Interviewer: The target is an AMP-binding protein from Ligilactobacillus acidipiscis, possibly a single domain: MQIYSDNIAHYLIQQKLPIGSPVIVYGGQTFSMLACFLGVVKAGHPYIPVDDQSSPQRLVDISQRSGAEFCLALANLPVDLEDINLVKDEKIKKIFATAHQNADKRIFTQETDIFYPNYFIH

The starting design is a 90-residue minibinder: MSEFFLEFLKEGFEELKEETLSKYDDDPEKREAVERDFDFLMNFTLNYLKENEDDEDLEEIVEEFLDEFREYFEAIEKNNVPFFIFDEDL

Backbone model:
């Protein structure tokens, strides 16, 4: 668990997302989904879980209303999302398998200490 | 049998939940948001384990989940923000 979530967090930090921007995590009730949830938060971003049994319209609505720029898709999306960086399951599995050579754990926790996402408070 | 392990795990989560939420007694809105995040992750984990109840290492998996959740909620406290977006809040 911790290795997988740490690898996701490390990947997302490298993408230099806007501070506090949400990340959609799409899929079923799997271990990989849980690892992605934890990894997104470790990277300093809120996660938006979307179950793969959700309607295509619900996924589109969530994407548009959240302003999310990244989607971790552990299952095939039922519809194309506009203006989003899609990380497909094949790449997510490669991210899970990635070895890190420097200070492994908690590096990304230090980078997330700086800012709040305002919309959580409102 | 697996229902016994799920009930044992649920009790462990409830203890961790009380510990986690006690840190937010002074901020009811944040406490509620953290509670919603905790409950989502707890229920997600319990549903996953229920579907995989034949795993021989269930007790080790339970301890790993509790340890990971403790670290996660400690990180959320350090950042002073809940990191879960509810659909109705969008």
């Amino acid at each position: 668990m911790q290795i997988y979530s740490d690898n996701i967090a490390h990947y997302l930090i490298q993408q230099k997302l806007p501070i506090g921007s949400p990340v959609i995590v799409y899929g079923g009730q799997t271990f990989s989904m849980l690892a992605c949830f934890l990894g997104v938060v470790k990277a300093g971003h809120p996660y938006i879980p979307v179950d793969d049994q959700s309607s295509p319209q619900r996924l589109v609505d969530i994407s548009q209303r959240s302003g999310a720029e990244f989607c971790l898709a552990l299952a095939n999306l039922p519809v194309d999302l506009e203006d989003i960086n899609l990380v497909k399951d094949e790449k997510i599995k490669k991210i899970f398998a990635t070895a890190h050579q420097n200070a492994d754990k908690r590096i990304f926790t230090q980078e997330t200490d700086i800012f709040y996402p305002n919309y959580f408070i409102h | 049998m697996s229902e016994f392990f799920l009930e044992f795990l649920k009790e462990g989560f409830e203890e961790l939940k009380e510990e986690t939420l006690s840190k937010y007694d002074d901020d009811p809105e944040k406490r509620e948001a953290v509670e919603r995040d905790f409950d989502f992750l707890m229920n997600f984990t319990l549903n996953y384990l229920k579907e995989n109840e034949d795993d021989e290492d269930l007790e080790e998996i339970v301890e790993e989940f509790l340890d990971e959740f403790r670290e996660y909620f400690e990180a959320i406290e350090k950042n002073n923000v809940p990191f879960f977006i509810f659909d109705e809040d969008l």

How does it sit?

Designer: Its second and third helices cover a hydrophobic patch around target L34, F37, L38 and V41. Its tail pairs backbones with target strand residue Y47, then reaches target R58 and R65. Every structure here is modeled, and every binding verdict is a prediction from a computed interface score.

Interviewer: Take Y48F with E88D. Binder Y48 rests on target T30 and F31, while E88, in the tail, has no lasting contact.

Designer: The mutant is predicted to be beneficial and becomes the baseline. F48 keeps the same partners, D88 stays free, and binder A33 gains target F120. The hydroxyl seems dispensable, but the contacts don't explain the gain.

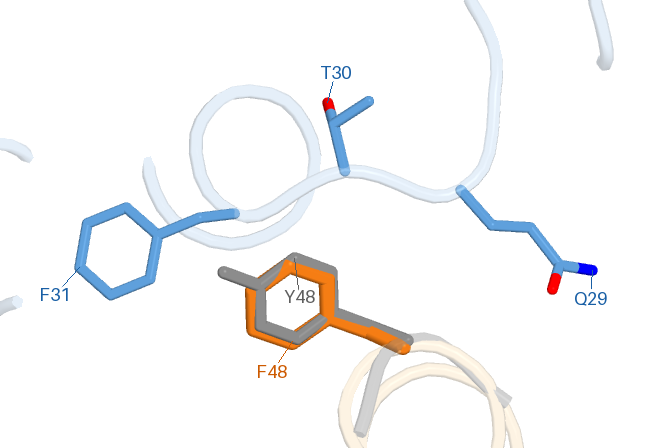
Y48F beside target Q29, T30 and F31, with the old side chain gray, the new one orange and target residues blue. Throughout, dashed lines are the polar contacts of just the one model drawn; only those that persist from model to model count as bonds in the text.

Interviewer: What about F83T and D87P in the tail? F83 touches target V41 and F120 and pairs backbones with Y47. D87 touches target I62 and forms salt bridges with R58 and R65.

Designer: Together they are predicted to be neutral, so the baseline stays. T83 only grazes target P46. P87 lies against target P49 and I62, and binder D88 takes over the R58 bridge, so gains may offset losses.

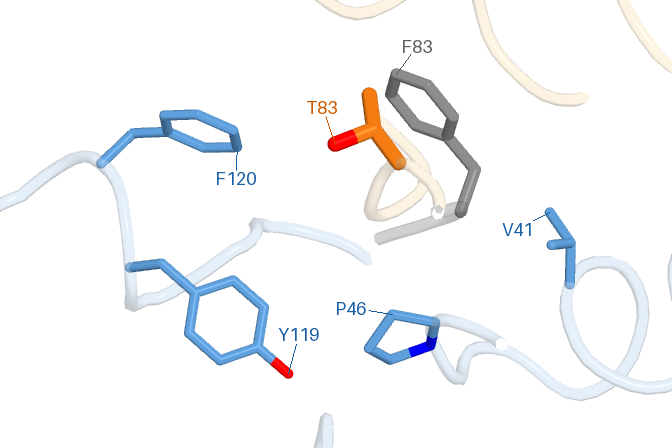
F83T with target V41, P46, Y119 and F120.

Interviewer: And F40W? That second-helix ring sits against target F37, Y47 and P49.

Designer: It is inferior by the score. W40 keeps F37 and P49 but loses Y47, which binder Y72 now contacts. The larger indole probably fits this site less well.

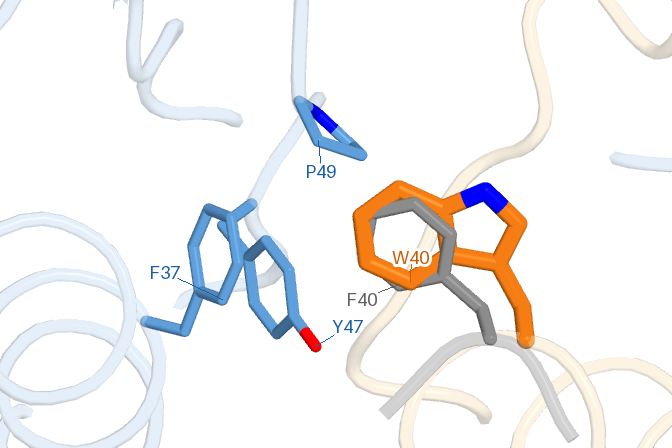
F40W among target F37, Y47 and P49.

Interviewer: Now F44H, F84M and D87P. F44, on the second helix, meets target Q29, M33, L34 and F37. Tail residue F84 covers target Y47 and P49, and D87 has its arginine bridges.

Designer: This mutant is expected to be a stronger binder, and all three swaps carry forward. H44 keeps its partners and hydrogen-bonds to the target T30 backbone, while binder N47 bonds to target Q29. M84 retains its contacts, and P87 meets target P49 and I62. A ring that both packs and bonds may suit this partly polar edge, though no swap is isolated.

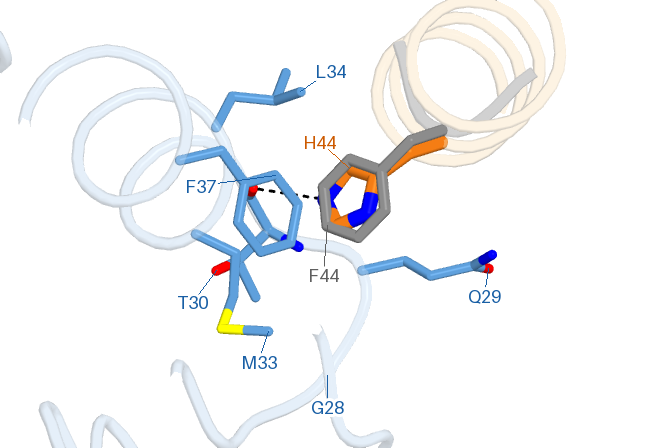
F44H with target G28, Q29, T30, M33, L34 and F37.

Interviewer: Consider E68Q, Y72L and L90K. On the third helix, E68 touches target M1, Q2 and L38, bonds to Q2 and S5, and bridges to K42; Y72 covers target L38, V41 and F108. Terminal L90 lies on target I62, R65 and S66.

Designer: By the model, it is far less likely to bind, and the pose moves. Q68 reduces the salt bridge to a hydrogen bond, L72 loses F108, and K90 merely brushes target R58. Nearby arginines may repel the lysine, but any of these losses could matter.

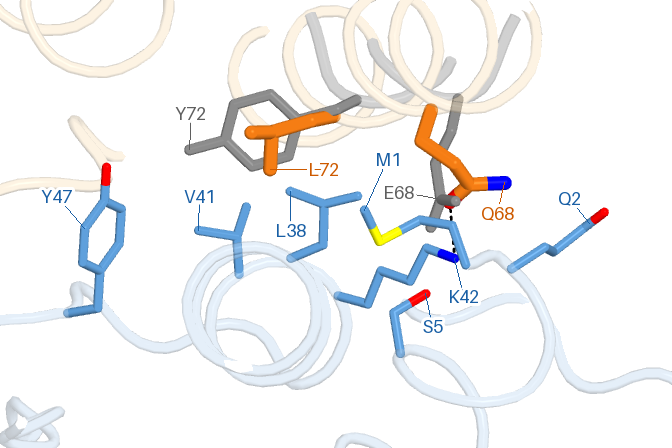
E68Q and Y72L with target M1, Q2, S5, L38, V41, K42 and Y47.

Interviewer: Suppose H44F comes with E68A. H44 has its bond to target T30, and E68 its network around target S5 and K42.

Designer: That pair is predicted to be deleterious. The binder shifts, F44 packs without the bond, and A68 reaches only target M1. Binder E71 picks up K42, but binder N47 loses target Q29. The missing polar contacts are a plausible cause.

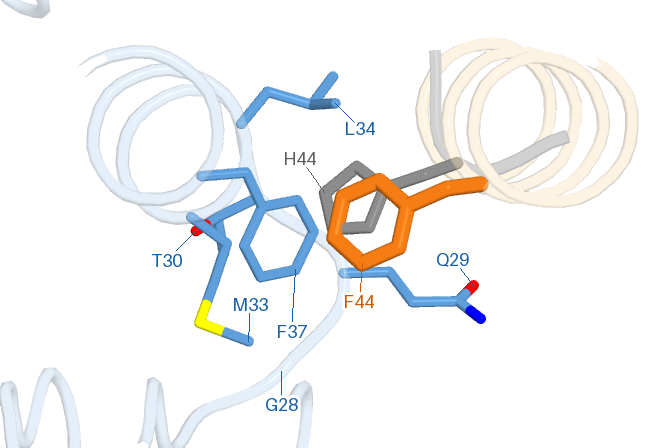
H44F with target G28, Q29, T30, M33, L34 and F37.

Interviewer: How about N79Q, P82E and I85A along the tail? N79 skims target F108, T109 and E111; P82 lies on target H45 and P46; I85 meets target P22, P46 and I48.

Designer: The model expects a weaker binder, in an altered pose. Q79 finds target Y119, and E82 keeps only P46. A85 preserves the backbone bond to target Y47 but none of the packing, suggesting that strand pairing needs side-chain support.

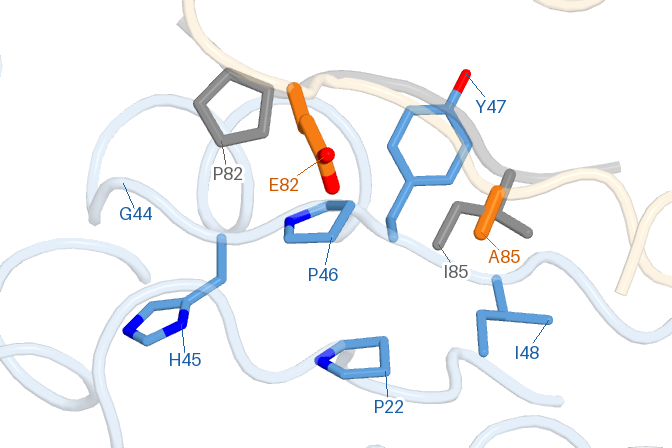
I85A and P82E with target P22, G44, H45, P46, Y47 and I48.

Interviewer: Take E68F, F69L and Y72D on the third helix. All three original residues touch target L38, with E68 also bridging to K42 and Y72 covering V41 and F108.

Designer: The mutant is far inferior by the score, and it sits differently. F68 touches target M1 and Q2 without polar bonds, L69 loses steady contact, and D72 keeps only L38. A carboxylate beside that hydrophobic patch is probably costly, as may be losing the K42 bridge.

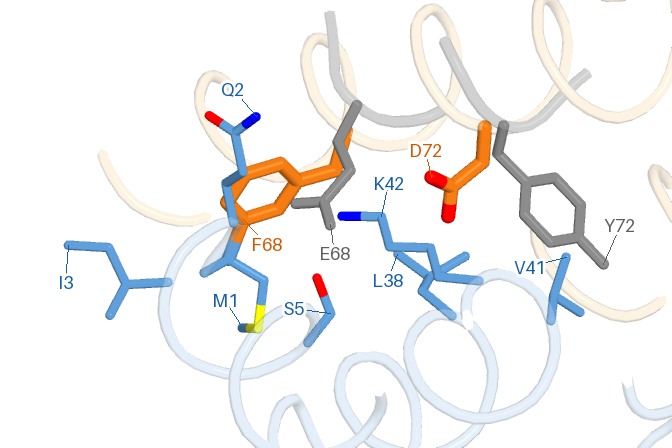
E68F and Y72D with target M1, Q2, I3, S5, L38, V41 and K42.

Interviewer: What of T45Y, M84Q and L90Y? T45, on the second helix, hardly reaches target L34. M84 covers target Y47 and P49, and L90 lies by target I62, R65 and S66.

Designer: They are predicted to be strongly deleterious. Y45 packs against L34 and Q84 adds a bond to Y47, but Y90 has no stable partner. The pose shifts, and binder P82 and P87 lose contacts, so a loosened tail may outweigh the additions.

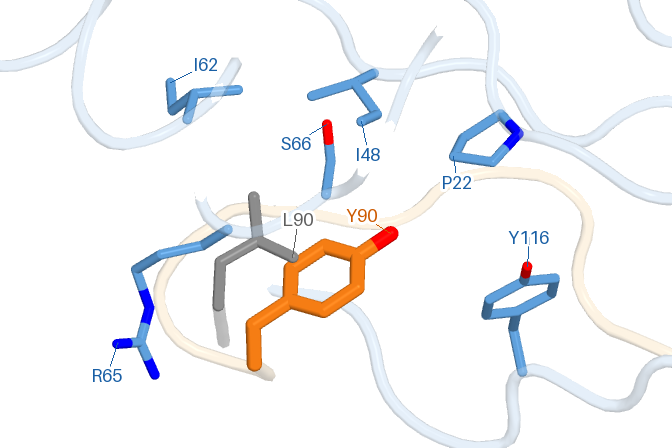
L90Y with target P22, I48, I62, R65, S66 and Y116.

Interviewer: And T45M alone, replacing that threonine at the fringe of target L34?

Designer: It is superior by the score and joins the baseline. M45 reaches both target F31 and L34, and binder E64 gains a bond to the target M1 backbone, though E68 leaves target L38. A longer, flexible, nonpolar chain likely fills space that threonine cannot.

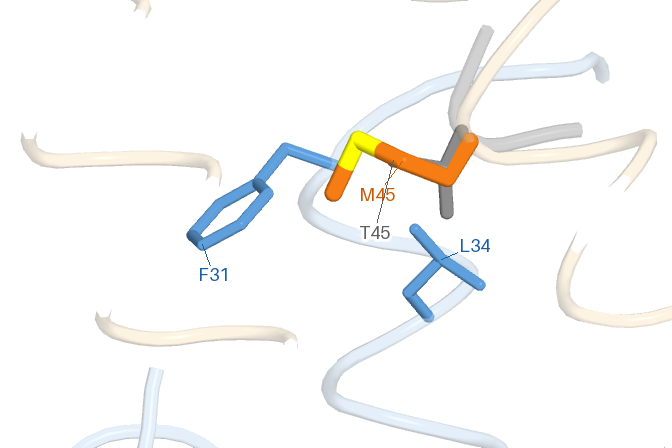
T45M beside target F31 and L34.

Interviewer: Consider E68D with M84L. E68 now touches target M1 and Q2, bonds to S5 and bridges to K42, close to the like-charged D6. M84 still covers target Y47 and P49.

Designer: This is expected to be a much weaker binder. Yet D68 keeps the bond and bridge, and L84 keeps both partners, so their own contacts don't explain it. Binder P82 loses target G44, H45 and P46, hinting at a rearranged tail.

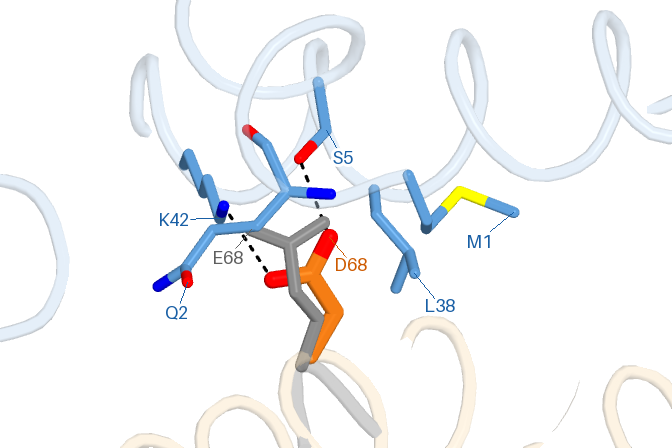
E68D with target M1, Q2, S5, L38 and K42.

Interviewer: Next, E15K, L46I and F65L. E15 and L46, on the first and second helices, make no sustained target contact. F65, on the third, touches target M1 and L34.

Designer: The model makes it less likely to bind. K15 and I46 stay off the target, and L65 keeps both partners. However, binder M45 loses target F31 and L34, and binder L41 loses target F37, so neighboring packing may suffer.

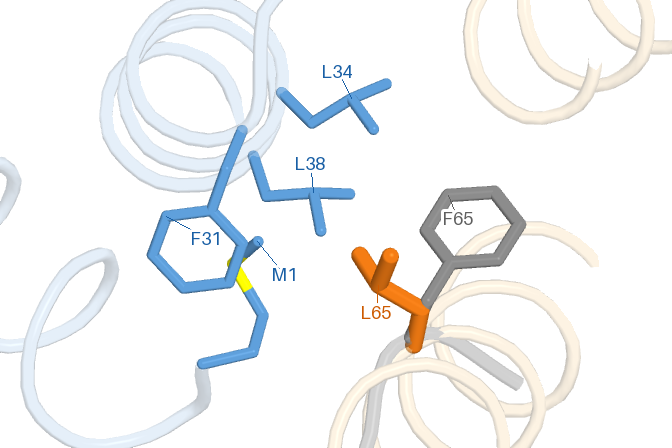
F65L with target M1, F31, L34 and L38.

Interviewer: What does F65L do by itself, at that site on target M1 and L34?

Designer: It too is inferior by the score, so the other two swaps aren't needed for a drop. L65 keeps its partners, but binder M45 again loses target F31. The phenylalanine ring may help organize this hydrophobic cluster.

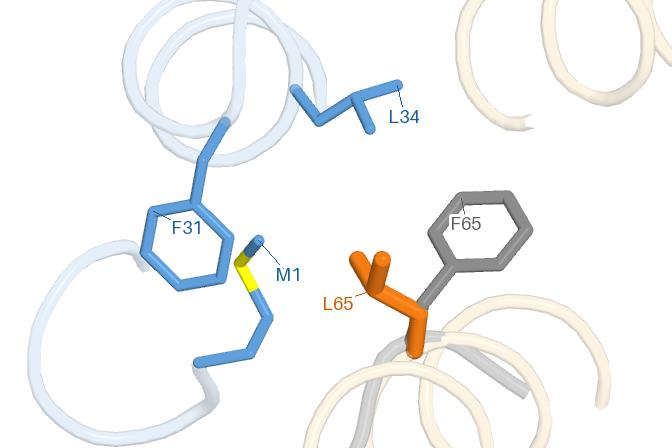
F65L with target M1, F31 and L34.

Interviewer: How about Y72W and L90P? Y72 covers target L38 and V41. L90 touches target I48, I62, R65 and S66, and its backbone bonds to R65.

Designer: A much weaker binder is expected. W72 retains both partners, but P90 just grazes target R58 and the pose changes. Losing the terminal anchor is a likely contributor, though the bulkier tryptophan could share responsibility.

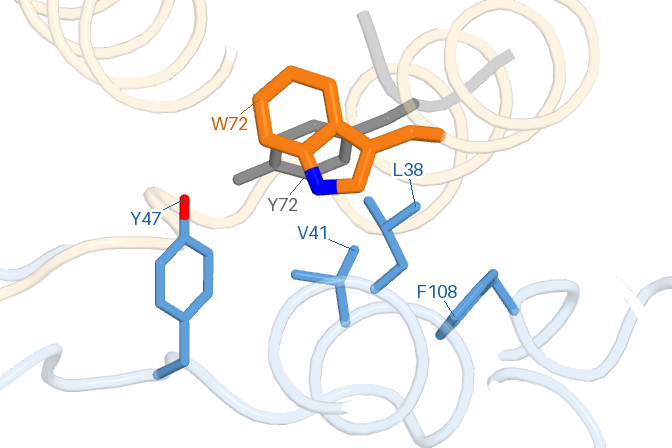
Y72W with target L38, V41, Y47 and F108.

Interviewer: Take L41W and N47H on the second helix, with V81Q in the tail. L41 touches target F37, N47 bonds to target Q29, and V81 rests on target F108.

Designer: The combination is predicted to be heavily deleterious. W41 adds target L34, L38 and a bond to Y47, but the binder moves. H47 loses the Q29 bond, Q81 disengages, and binder H44 loses its bond to target T30. The indole may wedge its neighbors out of place.

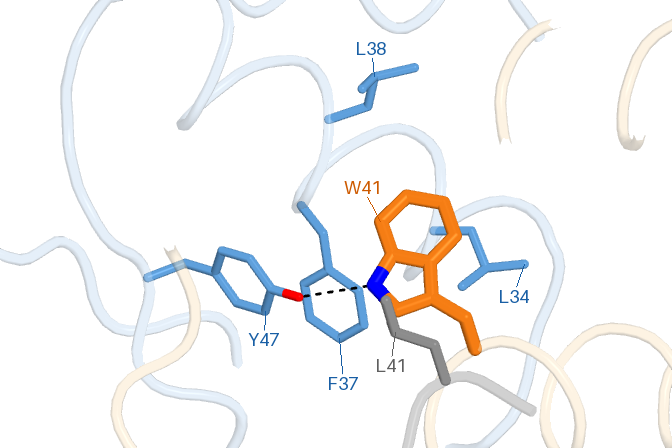
L41W with target L34, F37, L38 and Y47.

Interviewer: And S2A, A75I and N80G? S2 has no steady target contact, A75 on the third helix touches target F108, and N80 in the tail skims target F108 and F115.

Designer: By the model, this mutant is much less likely to bind. A2 and G80 have no lasting partners, while I75 meets target V41 and K42 in a shifted pose. Binder F40 loses target Y47. Isoleucine may crowd the helix, and glycine may slacken the tail.

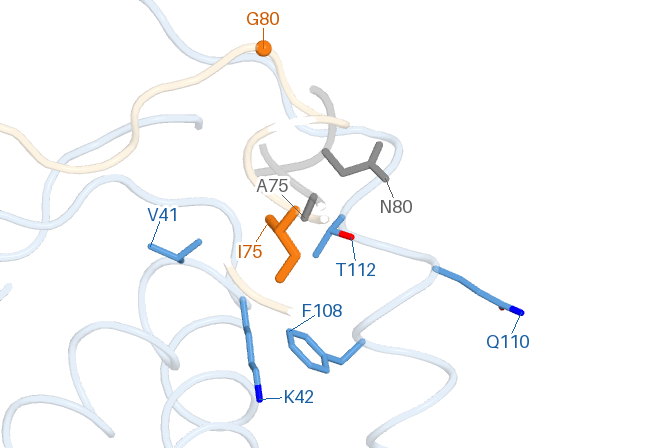
A75I and N80G with target V41, K42, F108, Q110 and T112.

Interviewer: Which design comes out best overall?

Designer: The baseline carrying F44H, T45M, Y48F, F84M, D87P and E88D. It is far superior to the start by the score, with a confidently predicted interface: MSEFFLEFLKEGFEELKEETLSKYDDDPEKREAVERDFDFLMNHMLNFLKENEDDEDLEEIVEEFLDEFREYFEAIEKNNVPFMIFPDDL

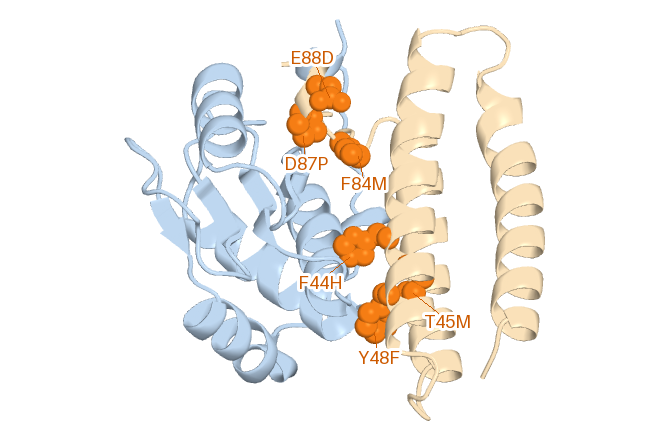
The final complex, target pale blue and binder pale orange, with side chains that differ from the start as orange spheres.

Interviewer: So what does this target want from a binder?

Designer: The predictions favor well-fitted nonpolar side chains over its helical patch: binder F40 and L41 on target F37, M45 and F48 by target F31, F65 on target L34, and Y72 on target L38 and V41. At the edges they favor polar partners, with binder H44 and N47 bonding to target T30 and Q29, and E68 to target S5 and K42. The favored tail lies flat through P82, M84, I85 and P87, offers D88 to target R58, and ends with L90 against target I62.

The clearest things to avoid are tryptophan at binder position 40 and leucine at 65, each tested alone. Every mutant replacing E68, Y72 or L90 is also predicted to be weaker, as are those enlarging L41 or A75 or trimming I85, though other swaps always accompany these. Extra contacts seem to help only when the surrounding ones stay largely in place.